Mutations in a minibinder against a Flavobacteriaceae ATPase

The starting design was a three-helix minibinder of 63 residues, modelled against an ATPase from Flavobacteriaceae, possibly a single domain of it.

Target: MESTDNSIVIQQIFDKPINIVWEAISNPKQMQQWFFEQIEDFKPEIGFKTSFVVTVEDRIYTHLWELTDVIPQKKIVYNWKYLEHQGNANVIFELFEVENKTKLVLTNLGLESFPNNIPEFTHQSCVDGWNYFIKNSLKNYLSQ

Starting design: MLDEFEKSMSGQLSDFVRKMVFRMLIRRLRRALEKFERNGGKMSEREAKQFERILEELRELMQ

This is the structural model for those sequences.
């Protein structure tokens, strides 16, 4: 298959040190506040697997996560797929120190592996979702 | 300067993301009210600010 550039890269600088941002993206009690409330368990360890359900109206999205790389305070890599659909993607969170702040870079690869006839999996929907989570939800959470 | 959230919410979000965000905000609001009730009707200044932010997000989303 010819690779289409369906990747997403989103960056956000947070006015917090790396250890604080790391806890926000790796501690399930914190992730429930800005990411998905349905997250039941999360450990920032390579090979960790978890699952949770998100329902939008009458549509069900059972998230199946496996962490494929974890570098404490620097990087988390997800294999990201859904029980109800074929395909899988990679989601990469990376943290960089910028002066006394933290830059988070979100990269989402492999979106083309999901069904292309489902509106929720369009490139734009995924971009909108990551912009909301990173630039709005997490930003507001960390501004408290 | 404008809050990036306010710009994002006032822009064009896909229908799916709007619905997901709405449900998330409603759940957060419900949890805040339940905590308020458990605390005997008391809310810290920080909690009140969070509550107001949730309401503002809802208002903007529904426009």
């Amino acid at each position: 298959m010819e690779s289409t550039d369906n990747s997403i890269v989103i960056q956000q600088i947070f006015d917090k040190p790396i250890n604080i941002v790391w806890e926000a993206i790796s501690n399930p009690k914190q992730m429930q506040q800005w990411f998905f409330e349905q997250i039941e368990d999360f450990k920032p360890e390579i090979g960790f697997k978890t699952s949770f359900v998100v329902t939008v109206e009458d549509r069900i999205y059972t998230h199946l996560w496996e962490l494929t790389d974890v570098i404490p305070q620097k990087k988390i890599v997800y294999n990201w797929k859904y029980l109800e659909h074929q395909g899988n993607a990679n989601v990469i969170f990376e943290l960089f120190e910028v002066e006394n702040k933290t830059k988070l870079v979100l990269t989402n690869l492999g979106l083309e592996s999901f069904p292309n006839n489902i509106p929720e999996f369009t490139h734009q929907s995924c971009v909108d979702g990551w912009n909301y989570f990173i630039k709005n939800s997490l930003k507001n959470y960390l501004s408290q | 300067m404008l809050d990036e959230f306010e710009k994002s919410m006032s822009g064009q979000l896909s229908d799916f993301v709007r619905k997901m965000v709405f449900r998330m905000l409603i759940r957060r609001l419900r949890r805040a009210l339940e905590k308020f009730e458990r605390n005997g009707g008391k809310m810290s200044e920080r909690e009140a600010k969070q509550f107001e932010r949730i309401l503002e997000e809802l208002r903007e989303l529904m426009q």

Helix 2 of the binder made most of the interface. Its F16, V17, M20, V21 and M24 lay across a surface that included target V56, Y61, G129, Y132 and F133, flanked by polar contacts from binder K19, R23 and R28. Helix 1 reached target Y132 and N136, the following loop met target S125 and D128, and helix 3 hydrogen-bonded to target N140 and Q144.

All structures and binding outcomes here were computed, and none was measured. Each mutant was built on and compared with the current lead, the best design up to that point. Mutations always refer to the binder.

Mutant 1 was L13F+S14T, in the loop after helix 1. L13 had rested against target D128, while S14 had touched target S125 and hydrogen-bonded to D128. Per the model, the pair probably impaired recognition of the target, and it was dropped. No reliable pose emerged, so any strain from the bulkier side chains remained conjecture.

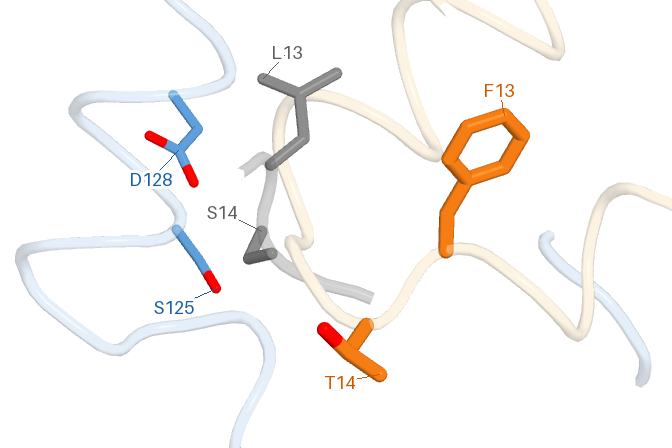
L13F+S14T overlaid on the earlier pose near target S125 and D128, with old side chains in gray, new ones in orange and target residues in blue. Each close-up shows one of several predicted models, with close polar atoms joined by dashes; the text counts only contacts that most of the models share.

Mutant 2 was E4A+R53Q. E4 in helix 1 had made no lasting contact, and R53 in helix 3 had hydrogen-bonded to the backbone of target N140. Predicted binding was about equivalent, and the starting design remained the lead. Q53 lay against target N140 and still hydrogen-bonded to it, suggesting that a neutral amide could stand in for arginine.

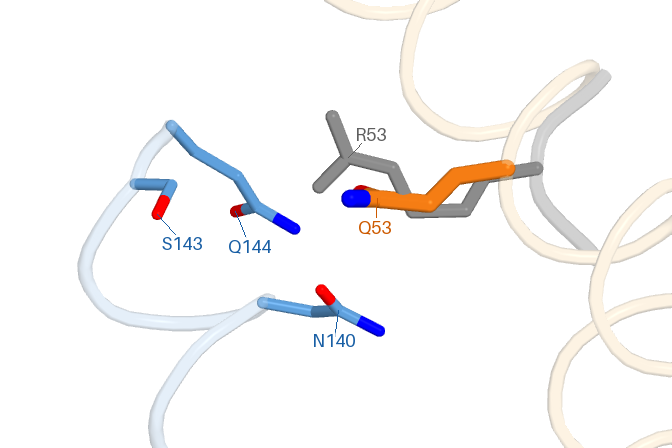
R53Q with target N140, S143 and Q144.

Mutant 3 was L13F+S14T+R23E+E60Q. Besides the loop residues beside target S125 and D128, it replaced R23 in helix 2, which had hydrogen-bonded to the backbone of target T55, and E60 in helix 3, which had no stable contact. On this prediction, the combination would make binding stronger, and it became the current lead. E23 lay against target V56 and hydrogen-bonded to the backbone of target E57, while binder M20 also gained contact with V56. F13, T14 and Q60 had no persistent contacts. Since the loop pair alone had fared worse, R23E, E60Q or both apparently made the difference, with the new contacts pointing to E23.

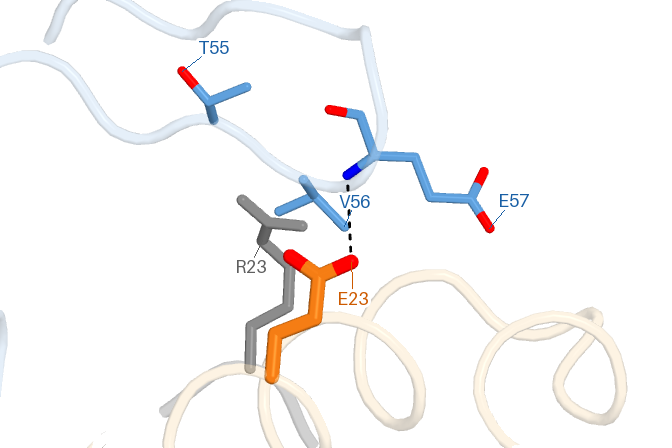
R23E with target T55, V56 and E57.

Mutant 4 was R28E+R31S, in helix 2. R28 had hydrogen-bonded to the backbone of target Q33, and R31 had formed a salt bridge with target E37. Given these mutations, the binder was predicted to bind far worse, and they were discarded. The model could not place it with confidence. Removing two positive charges and adding a negative one near an acidic target residue was a plausible cause.

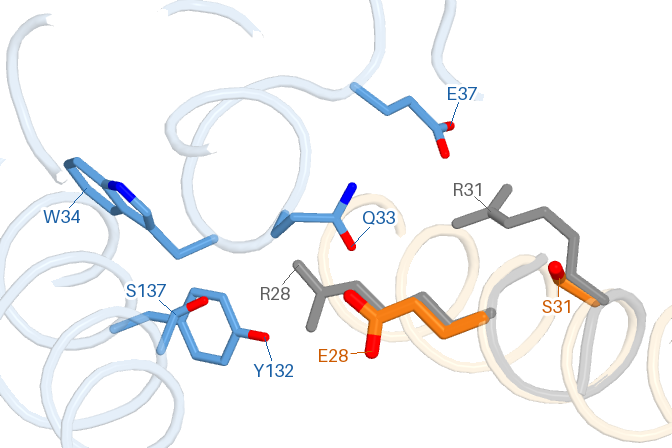
R28E+R31S overlaid on the earlier pose, with target Q33, W34, E37, Y132 and S137.

Mutant 5 was V21F+R46S. V21 in helix 2 had sat against target Y132, and R46 in helix 3 had only grazed target Q144. There was reason to expect weaker binding, so the lead was unchanged. F21 reached target G129, Y132 and F133, but binder V17 lost G129, and binder M20 and M24 lost F133. S46 made no lasting contact. The ring seemed to displace its neighbours, a cost that new polar contacts from helix 3 did not offset.

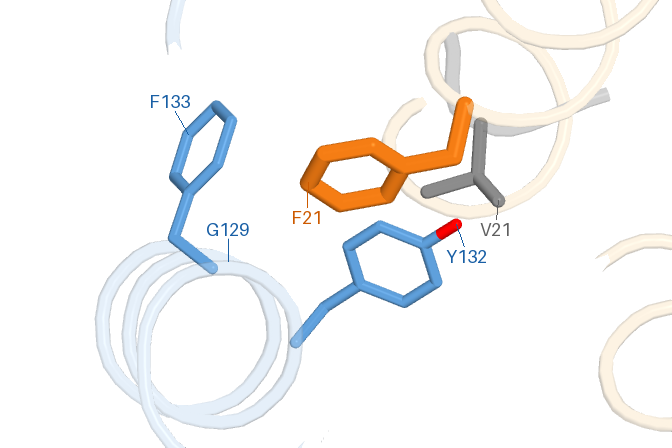
V21F with target G129, Y132 and F133.

Mutant 6 was F16M+V17T, early in helix 2. F16 had fitted against target V56, Y61 and E120, and V17 against target S125, D128 and G129. This variant was predicted to show weaker binding than the current lead and was not kept. Its pose was uncertain. Losing an aromatic ring and placing a hydroxyl in a closely packed position could each have weakened the nonpolar core of the interface.

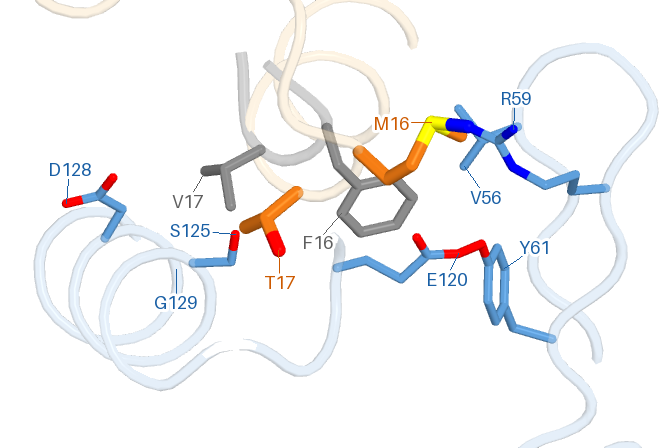
F16M+V17T with target V56, Y61, E120, S125, D128 and G129.

Mutant 7 was S10K+V21A. S10 in helix 1 had made marginal contact with target E57, and V21 had leaned on target Y132. The model indicated that recognition was probably impaired, and the pair was dropped. No dependable pose was obtained. Alanine may have been too small to cover the tyrosine, although a cost from K10 could not be excluded.

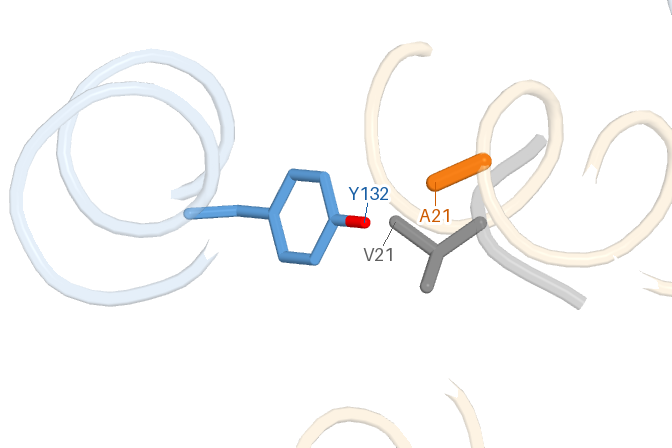
V21A with target Y132.

Mutant 8 was S10F+E47D. S10 had only brushed target E57, and E47 in helix 3 had no regular contact. Against the current lead, predicted binding was far better, and this mutant took its place. F10 lay against target Y132 and N136, while D47 remained out of contact. Elsewhere, binder D3 formed a salt bridge with target K139, binder F5 met target K135, and binder E6 hydrogen-bonded to target N136. Hydrogen bonds from binder R28 to target Q33 and from binder E57 to target Y132 were lost. The new ring probably seated helix 1 against the target, though S10F was not tested alone.

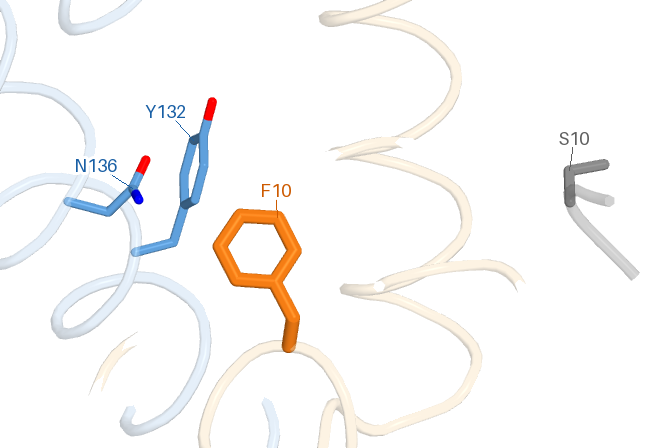
S10F with target Y132 and N136, the earlier binder overlaid on the new pose.

Mutant 9 was F5Q+F10R, in helix 1. F5 had contacted target K135, and F10 target Y132 and N136. As predicted by the model, this pair would make binding much weaker, and it was rejected. Neither new residue held a contact, and binder D3 and E6 lost their salt bridges to target K139, with E6 also releasing N136. This suggested that one or both rings had held the helix where its polar contacts could form.

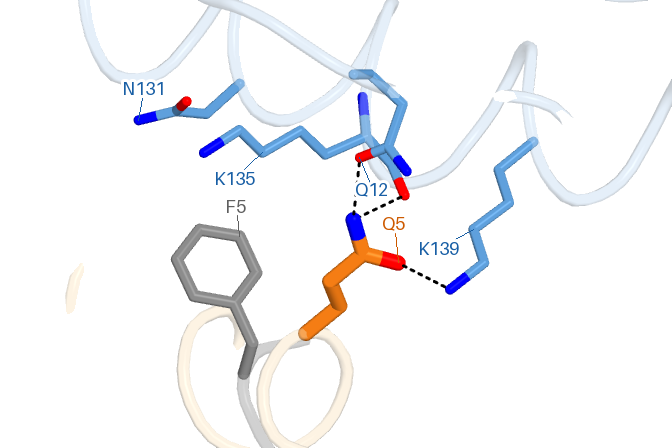
F5Q with target Q12, N131, K135 and K139.

Mutant 10 was L2F+F10W+E23S+R27E. L2, near the N terminus, had skimmed target N136, and F10 had covered target Y132 and N136. E23 had engaged target V56 and E57, and R27 in helix 2 had formed a salt bridge with target E37. With these mutations the binder was predicted to bind worse, so none was kept. W10 retained the contacts of F10, but F2 had none, and S23 and E27 only grazed target T55 and E37, respectively. Binder E6 also lost its polar bonds. The shortened side chain at 23 and the like charge facing target E37 were plausible, unseparated causes.

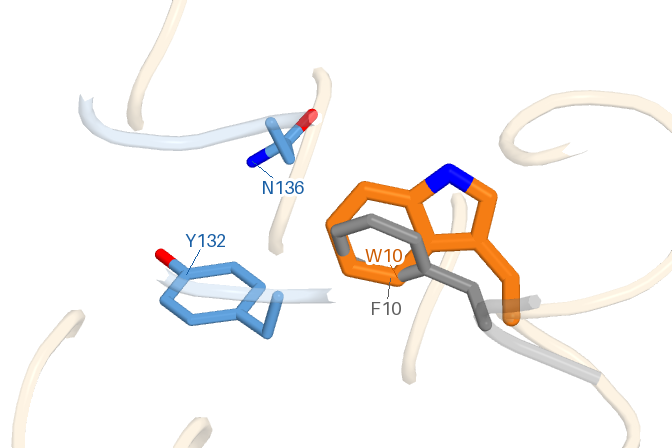
F10W with target Y132 and N136.

Mutant 11 was D3T+M9F. D3, just before helix 1, had paired with target K139, and M9, within that helix, had lain against target N131, Y132 and N136. Weaker binding was expected, and the lead stood. F9 kept the two asparagines but lost target Y132, and neither T3 nor binder E6 bridged to target K139. The lost charge pairing or a poorer fit of the rigid ring could have been responsible.

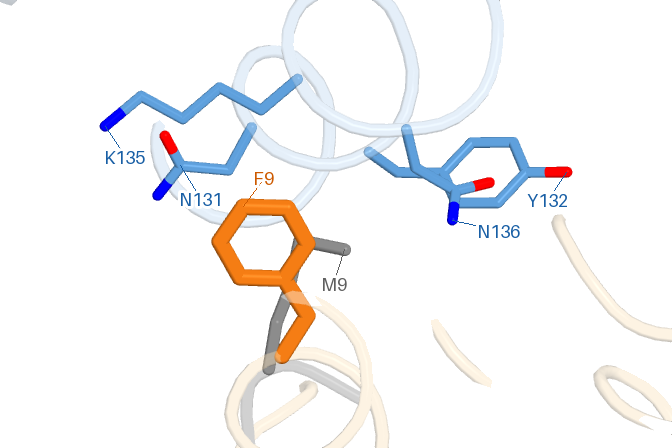
M9F with target N131, Y132, K135 and N136.

Mutant 12 was Q12G+M20F+A48R+Q50A. M20 had contacted target V56 and F133. Q12 in helix 1 and Q50 in helix 3 had lightly touched target D128 and Q144, respectively, and A48 in helix 3 had no stable contact. The variant showed computed binding on par with the current lead, which was retained. F20 added target F36 and V54 to the methionine's contacts, while the other positions stayed peripheral. The site apparently had room for a ring, but the extra contact brought no net gain in this combination.

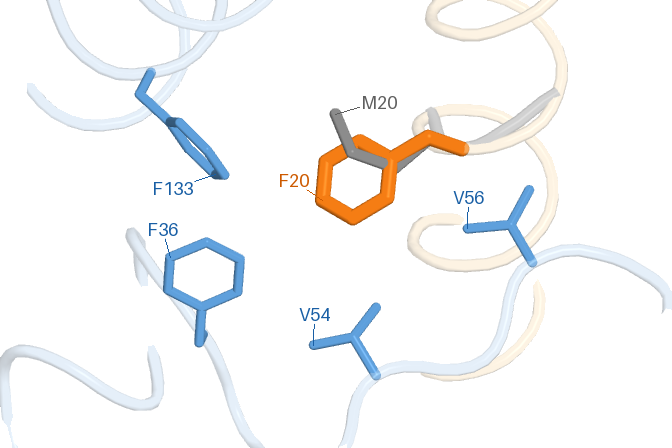
M20F with target F36, V54, V56 and F133.

Mutant 13 was T14S+R28K+R46E+Q50A. In the current lead, T14 had touched target Q124 and hydrogen-bonded to target S125 and, through backbone, D128. R28 had hydrogen-bonded to target Y132 and S137, and R46 and Q50 had grazed target Q144. Per the model, recognition probably remained intact, and the lead did not change. S14 reproduced the threonine's contacts, suggesting that the methyl group was dispensable. E46 and A50 lost contact. K28 lost the hydrogen bonds but stayed positive, which may explain why it was tolerated.

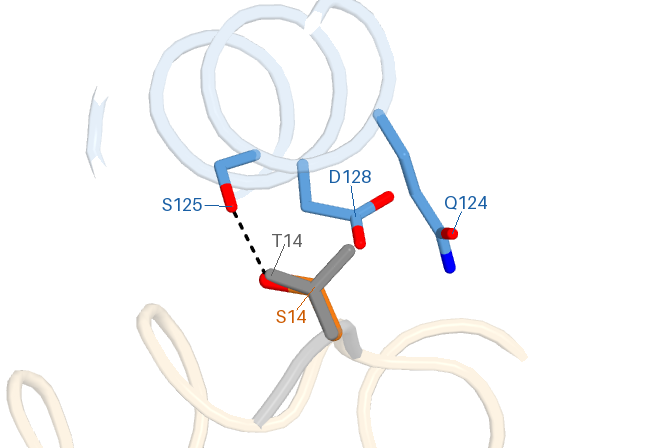
T14S with target Q124, S125 and D128.

Mutant 14 was Q12E+E23R+R46Y+R53A. Q12 and R46 had sat at the margins, by target D128 and Q144. E23 had engaged target V56 and the E57 backbone, and R53 had hydrogen-bonded to target N140. Predicted binding was far worse than for the current lead, and the mutant was discarded. R23 still touched target V56 but bonded to the T55 backbone instead. A53 lost its contact, binder M20 lost target V56, and binder R28 lost its bonds to target Y132 and S137. E12 stayed marginal, and Y46 gained a hydrogen bond to target Q144. The result was consistent with a preference for E23, though R53A or an acid near target D128 may have contributed.

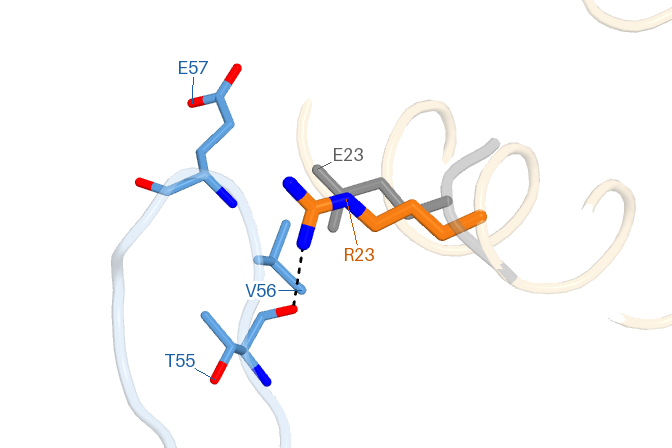
E23R with target T55, V56 and E57.

Mutant 15 was L2Y+E6L+R27Q+R46N. L2 and R46 had brushed target N136 and Q144, respectively. E6 in helix 1 had bonded to target N136 and K139, and R27 had paired with target E37. On this prediction, binding would be about the same, so the lead was kept. L6 lost its polar bonds, binder D3 lost target K139, and Q27 touched target E37 without a salt bridge. However, Y2 hydrogen-bonded to target N136 and N140, and N46 rested on target Q144. The gains may have balanced the losses.

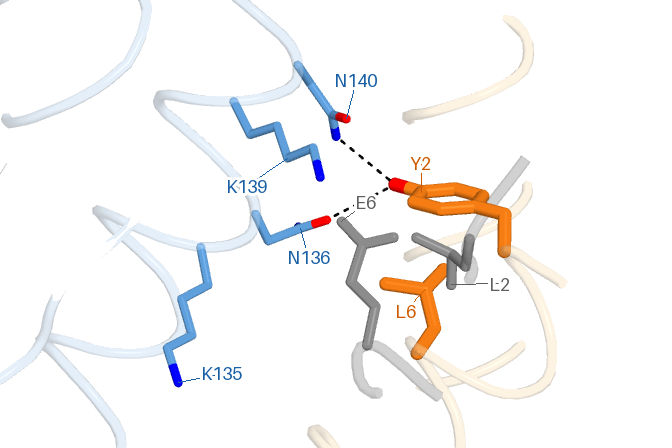
E6L+L2Y with target K135, N136, K139 and N140.

Mutant 16 was V21I+K42T. V21 had contacted target Y132, and K42, in the loop before helix 3, had no lasting contact. There was reason to expect neither stronger nor weaker binding, and the pair was not adopted. I21 kept the tyrosine contact, and T42 remained uninvolved. Together with the alanine and phenylalanine mutants, this suggested that position 21 suited a medium-sized, branched side chain.

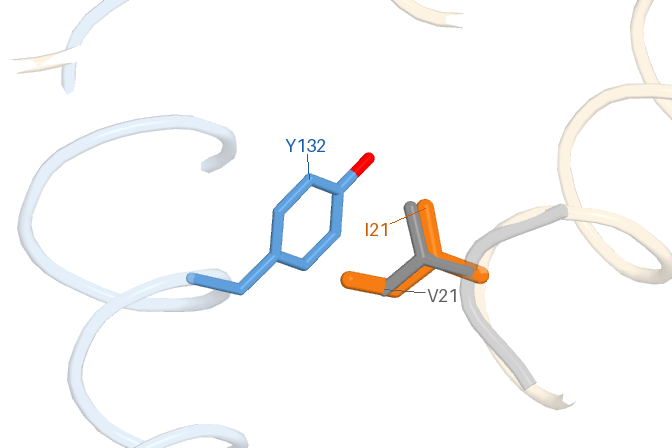
V21I with target Y132.

The best design overall was mutant 8, which carried S10F+L13F+S14T+R23E+E47D+E60Q. It had a confidently modelled interface, in which F13 now lay against target D128 and Y132, and it was predicted to bind far better than the starting design.

Final design: MLDEFEKSMFGQFTDFVRKMVFEMLIRRLRRALEKFERNGGKMSERDAKQFERILEELRQLMQ

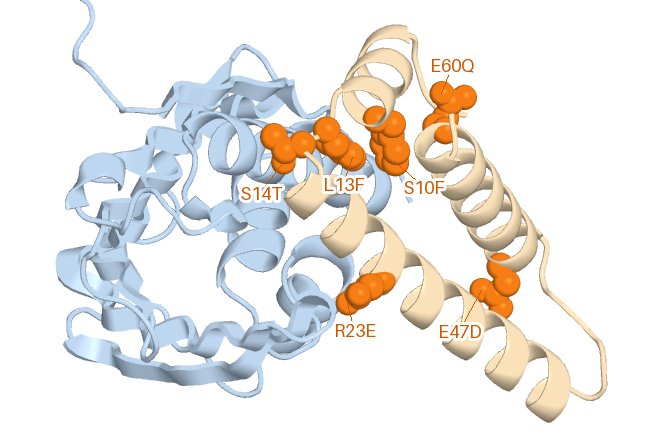
The whole final complex, with the target in pale blue, the binder in pale orange and side chains that differ from the start as orange spheres.

The predictions favored a binder that surrounded target Y132 with nonpolar side chains from two helices, although every mutant combined mutations and single-position preferences remained inferences. On helix 1, they favored phenylalanine at 10, supported by F5 and M9. On helix 2, they favored F16 against target V56 and Y61, V17 over target G129, valine or isoleucine at 21, and methionine at 24 and 20 against target F133, with phenylalanine tolerated at 20.

Around this core, the predictions favored serine or threonine at 14 beside target S125 and D128, glutamate at 23 against the target strand, positive residues at 28 and 31, and a hydrogen-bonding side chain at 53 for target N140. Salt bridges from binder D3 and E6 to target K139, and from binder R27 to target E37, appeared useful but replaceable. The changes to avoid were polar replacements at 5, 10 or 17, loss of the ring at 16, a much larger or smaller residue at 21, a return to arginine at 23, and acids at 27 or 28 near target E37.